Designing a minibinder against a mycobacterial DM13 domain

How does a small helical protein hold on to a surface where charged and nonpolar groups sit side by side? This site, on a DM13 domain-containing protein from Mycobacteriaceae, mixes lysines and a glutamate with alanines, a proline and a phenylalanine. A partner has to cover the nonpolar parts without stranding the charges away from water. All structures here are computed, as is every judgment of whether a change strengthens, weakens or preserves binding.

The target sequence: MVIKPIAATAAAVFALTLTACGANEMKSAGSASPASSAMTSAMTSAMSTASAAARMGHFTGLNGKHVGGTATITGSNLEFTDFSSDEGPDLHVYLTKGSAESDVAAGKQISAIKFDQATQSFSLTGIDTMGYTTVVIHCDKAKAVFGAASLM

The 90-residue starting binder: SLSLEEEVLLRAMQYVMAFIAGELTPKEVDDLADVVVWALREMGEISYSKKEKEKAKRAFIRFLEEIKNMGLSEEETKKRMIERLKRELN

Predicted complex (target, then binder):
Amino acid sequence: MVIKPIAATAAAVFALTLTACGANEMKSAGSASPASSAMTSAMTSAMSTASAAARMGHFTGLNGKHVGGTATITGSNLEFTDFSSDEGPDLHVYLTKGSAESDVAAGKQISAIKFDQATQSFSLTGIDTMGYTTVVIHCDKAKAVFGAASLM
Amino acid sequence: SLSLEEEVLLRAMQYVMAFIAGELTPKEVDDLADVVVWALREMGEISYSKKEKEKAKRAFIRFLEEIKNMGLSEEETKKRMIERLKRELN
Repeated sequence: MVIKPIAATAAAVFALTLTACGANEMKSAGSASPASSAMTSAMTSAMSTASAAARMGHFTGLNGKHVGGTATITGSNLEFTDFSSDEGPDLHVYLTKGSAESDVAAGKQISAIKFDQATQSFSLTGIDTMGYTTVVIHCDKAKAVFGAASLM
Repeated sequence: SLSLEEEVLLRAMQYVMAFIAGELTPKEVDDLADVVVWALREMGEISYSKKEKEKAKRAFIRFLEEIKNMGLSEEETKKRMIERLKRELN
């Protein structure tokens, strides 16, 4: 193989002309009430996050371990929400094509993780994610898969 | 069949025997310590708080240094390892 420095960049920045018609007055001044505005903003933010061109999956525990929560890939960002895991000495998140140890070995290691932090985010800059189907929680020192989420 | 932690400990004991043979780097010893104390805690053989984790790892490493020239079998090494860590942590 003579081609070594292949920098495959899949990050696309969509900054073009989102000039939505500002006349879109759903505003009906919905932000007039602080409590109403706060609830509306929270729901809108949650819906926007969920509605982005995202691939997501729910974690399922494997090998007798418990892993829960949701993994979401949006652009160059991988995010865990409502995450929990049994503790391990060296947990990492991987992008893979399956949940077996051989799939982890062939996969892409992304980052160490915290087993008990419900919200975590990881940069995927420089990583072509289209070929991966699975997010795996793996204890590297133990060579043990704790759980996986199949991306939709 | 064996639990995940029991399988992990079984594999870890091969590295314990490799340490006795002088075949591990310092980093590998530290990683081994992390795995062993985690597996034994998950199996209910030892207990330690989060702040006691380093104490547990040091106890394991001291144990290895003490027995490395004794010619113990893997089974006897594992038995003494568990007894030593219980004594140090309980």

On the binder's first helix, L4 rests against target N63, K65 and A144, and E5 pairs with target K65. Further along, V8 covers target A142 while R11 hydrogen-bonds to its backbone. On the second helix, D31, D34 and V35 surround target K141, and W38 lies across target K65, G88, P89 and F146. Binder R41 and E42 form salt bridges with target E87 and K65, respectively. This design is the current lead at the outset.

1. It is through L4A+R11L+D31G that the binder is modified, and its predicted affinity falls sharply. The variant has no reliable placement on the target. Alanine offers less surface than L4 to target N63, K65 and A144, leucine cannot make R11's side-chain hydrogen bond, and glycine removes D31's charge beside target K141. Any of these could be responsible.

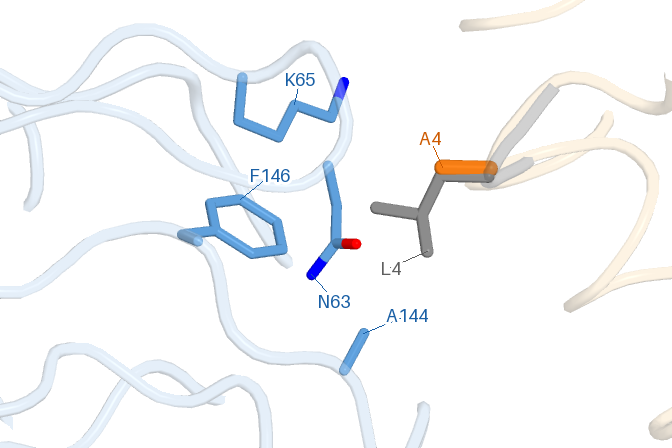
L4A laid onto the earlier pose near target N63, K65, A144 and F146, with the old side chain gray, the new one orange and target residues blue. Here and below, any dashes link polar atoms that lie close in one sampled model; some don't hold up in repeat predictions, and the text doesn't count them.

2. In the R11N+V37L variant, the modelled bond with the target is much weaker than in the current lead, and the binding position becomes uncertain. Asparagine can donate hydrogen bonds but may be too short to reach the backbone of target A142. Binder V37 has no lasting target contact, which makes R11N the likelier cause, though the pair is not separated.

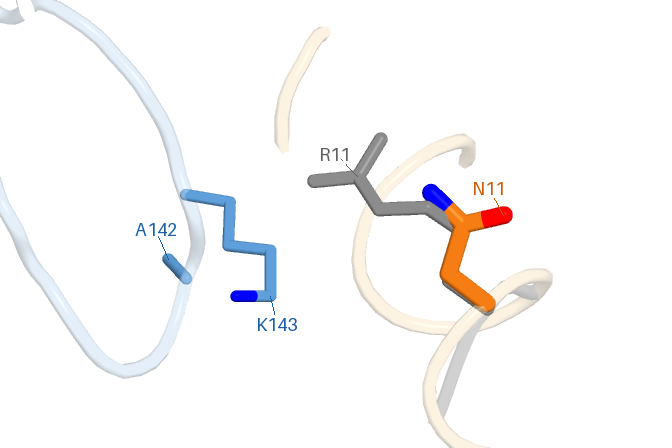
R11N beside target A142 and K143.

3. D31P is a large predicted loss for binding, leaving no convincing complex. The aspartate both lies against target K141 and pairs with its charge. Proline removes that charge and may also distort the second helix, since it has no backbone amide hydrogen to donate.

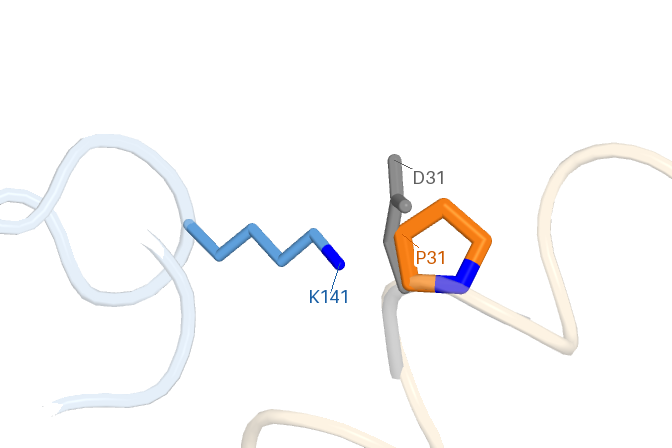
D31P laid onto the earlier pose beside target K141.

4. What happens to predicted binding with L4M is that it goes up. Methionine keeps leucine's contacts with target N63, K65 and A144 and also reaches F146. Its longer, flexible side chain plausibly suits an aromatic ring lying just beyond leucine's range. The binder also shifts, bringing D31 against target F14, so the benefit may not be purely local. L4M enters the current lead.

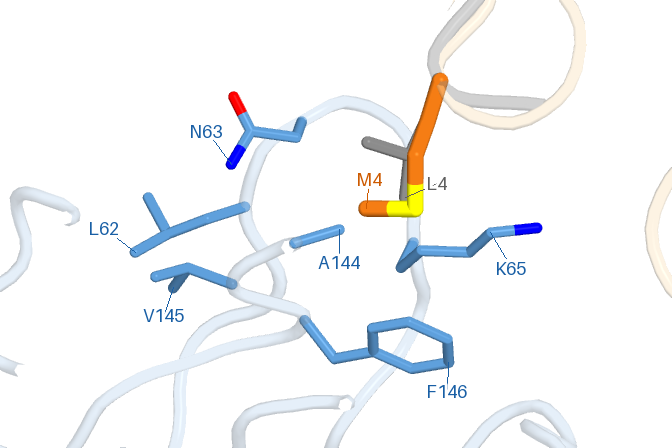
L4M, with the old binder laid onto the new pose, among target L62, N63, K65, A144, V145 and F146.

5. If we introduce M4P+K27W+W38L, what we expect to see is far looser binding. No dependable pose emerges. Proline gives up M4's reach, and tryptophan adds bulk where K27 touches target L16. Leucine can neither match W38's broad face against target G88, P89 and F146 nor supply its hydrogen bond to the E87 backbone. The blame cannot be divided.

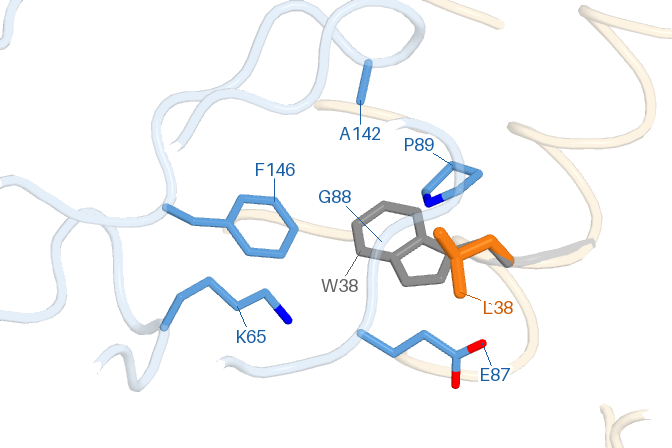
W38L laid onto the earlier pose near target K65, E87, G88, P89, A142 and F146.

6. With V8I+D31W+D34I, the binder's computed affinity drops steeply, and its placement is unresolved. Both aspartates that pair with target K141 become hydrophobic, probably leaving the lysine's charge without a partner. Isoleucine also adds bulk where V8 meets target A142, an effect that cannot be read separately.

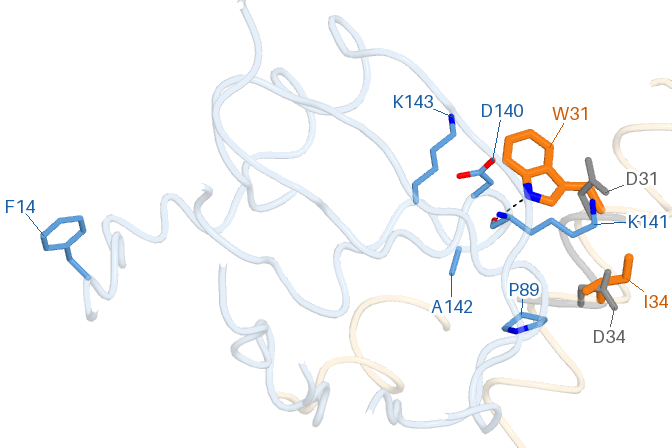
D31W and D34I near target F14, P89, D140, K141, A142 and K143.

7. In the E5V+E23K+E42D variant, the predicted bond is stronger than in the current lead. Valine gives up E5's salt bridge and only grazes target K65, while the shorter D42 keeps its pairing with that lysine. Binder position 23, in a loop, loses faint contacts with target I3 and P5. The pose shifts, and binder D31 leaves target F14. These contacts do not explain the gain, though they suggest that one acidic partner suffices for K65. All three replacements are carried forward.

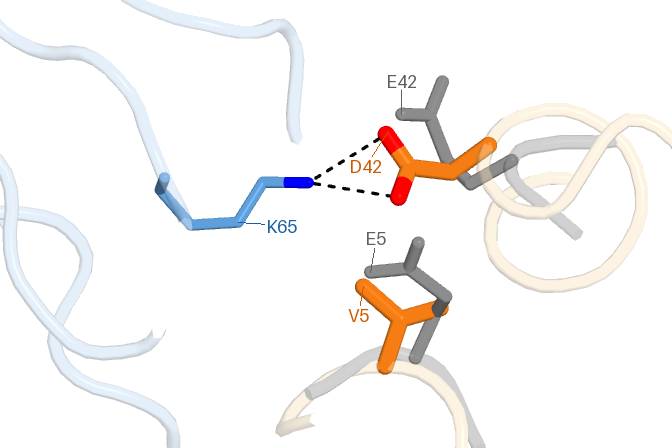
E42D and E5V beside target K65.

8. V5A+D31Y is a heavy loss for modelled binding, with no well-defined complex. V5 only brushes target K65, so trimming it seems the smaller change. Tyrosine puts a bulky, neutral ring where D31 pairs with target K141, making it the stronger suspect.

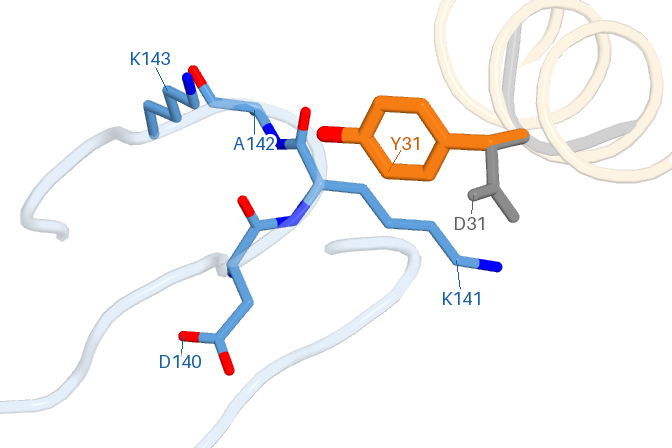
D31Y laid onto the earlier pose near target D140, K141, A142 and K143.

9. With V35D, predicted binding goes down a long way, and the binder finds no settled position. Another acid near target K141 might sound attractive, but valine makes a packing contact there, presumably with the lysine's hydrocarbon stem. Aspartate probably pays to shed water in that spot and may repel the nearby binder acids D31 and D34.

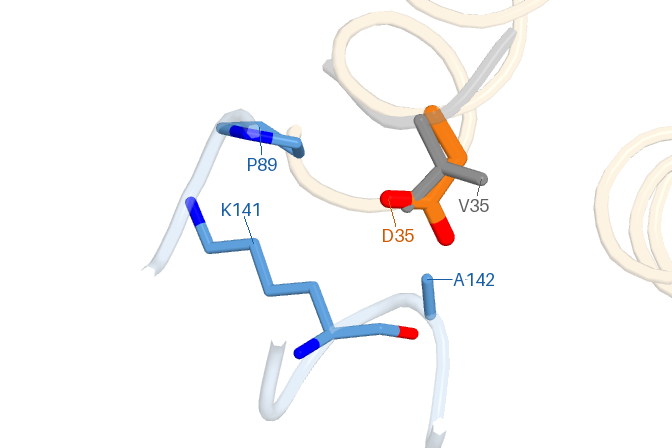
V35D laid onto the earlier pose near target P89, K141 and A142.

10. Introduce M4K+W38F+R41M, and the prediction is much looser binding, without a trustworthy pose. Lysine brings a positive charge close to target K65, where M4 offers a nonpolar surface. Phenylalanine lacks W38's hydrogen-bond donor, and methionine cannot form R41's salt bridge with target E87. Their separate costs are unknown.

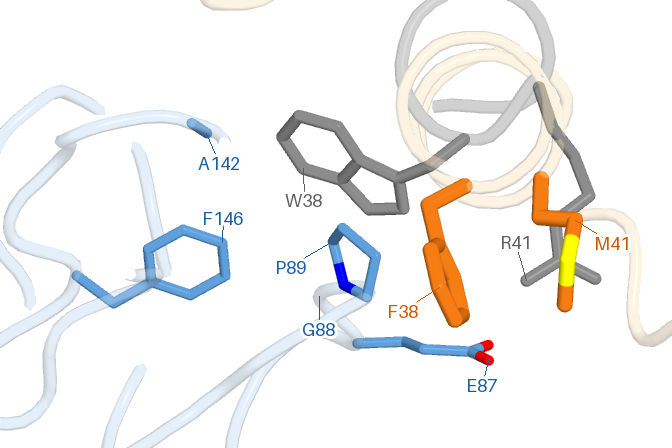
W38F and R41M laid onto the earlier pose near target E87, G88, P89, A142 and F146.

11. It is through D31E alone that the binder changes, and its predicted affinity falls markedly. Glutamate still lies against target K141, but the salt bridge is gone. The charge is the same, so the extra methylene apparently puts the carboxylate in the wrong place. Every variant altering D31 so far has fared poorly, and this one points to geometry as well as charge.

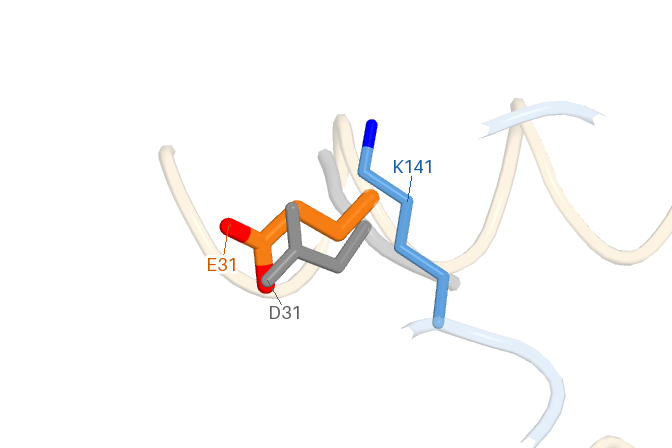
D31E beside target K141.

12. In the R11Y+D42K variant, the computed bond is far weaker than in the current lead, and the pose is in doubt. A rigid tyrosine may be unable to reproduce R11's hydrogen bond to target A142. Lysine at binder position 42 replaces an attraction to target K65 with a likely repulsion. Either could account for the result.

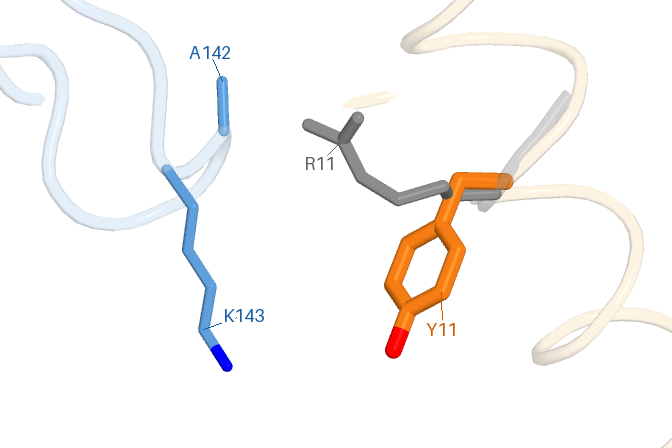
R11Y laid onto the earlier pose beside target A142 and K143.

13. Y15R+R41W is a predicted gain for binding. Binder position 15, on the first helix, has no persistent target contact before or after. Tryptophan gives up R41's salt bridge and only skims target E87. The contacts leave the improvement unexplained, but that salt bridge appears dispensable in this setting. Both replacements join the current lead.

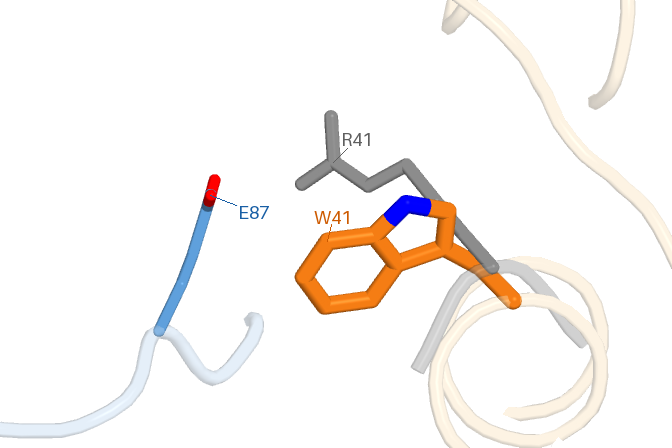
R41W beside target E87.

14. What happens with M4T+V5W+W38Y is that expected binding goes down sharply, and no clear pose remains. Threonine is probably too short to reach target F146 as M4 does, and tryptophan could crowd target K65. Tyrosine keeps an aromatic ring at binder position 38 but changes its shape and moves its hydrogen-bond donor. No single cause can be assigned.

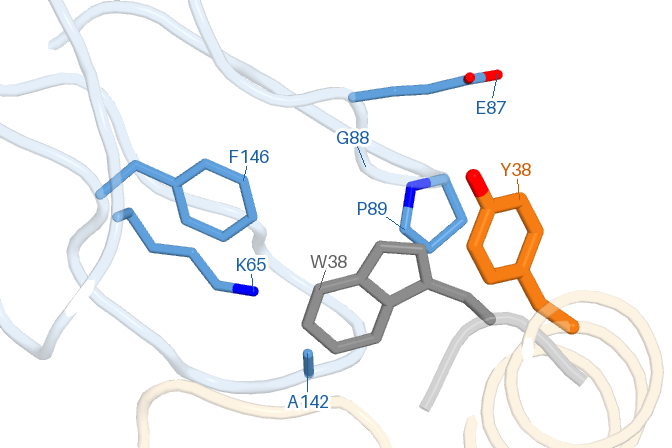
W38Y near target K65, E87, G88, P89, A142 and F146.

15. If we introduce R11W+W38F, the computation shows far looser binding and no reliable placement. In the current lead, R11 hydrogen-bonds to the backbone of target A142 and K143, and W38 to that of target E87. Tryptophan is a poor mimic of arginine's flexible reach, and phenylalanine has no side-chain donor, so both helices plausibly lose an anchor.

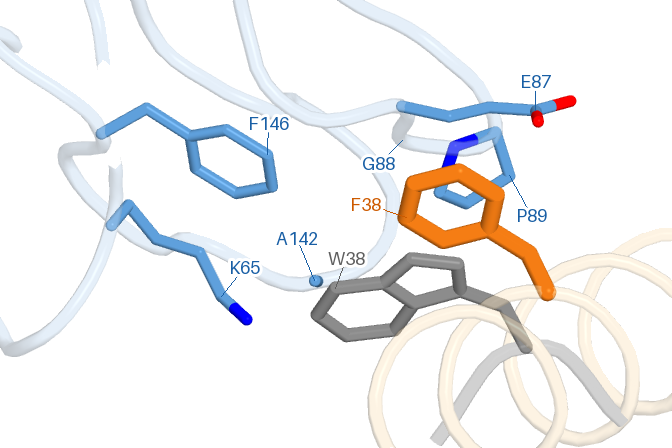
W38F laid onto the earlier pose near target K65, E87, G88, P89, A142 and F146.

The best design overall is variant 13, which carries L4M+E5V+Y15R+E23K+R41W+E42D. It is predicted to bind far better than the start, with a confidently modelled interface.

Its sequence: SLSMVEEVLLRAMQRVMAFIAGKLTPKEVDDLADVVVWALWDMGEISYSKKEKEKAKRAFIRFLEEIKNMGLSEEETKKRMIERLKRELN

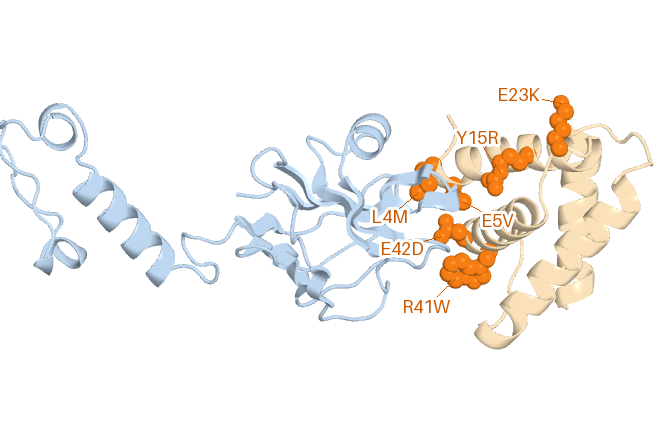
The final complex, with the target pale blue, the binder pale orange and side chains that differ from the start as orange spheres.

What does this target want? On the binder's first helix, the predictions favor a long, flexible nonpolar residue at position 4, where methionine reaches target F146. They also retain valine at 8 against target A142 and arginine at 11 for hydrogen bonds to the target backbone. On the second helix, they favor aspartates at 31 and 34 with nonpolar V35 around target K141, tryptophan at 38 across the G88, P89 and F146 patch, and an acid at 42 for target K65.

The firmest evidence concerns binder positions 4, 31 and 35, where replacements are tested alone. The other preferences rest on contacts and combined changes. The predictions argue against proline or even glutamate at 31 and against an acid at 35. More tentatively, they discourage replacing R11 or W38, or putting positive charge beside target K65. The starting salt bridges from binder positions 5 and 41 appear optional, while the pairing of binder D31 with target K141 is one the predictions favor keeping.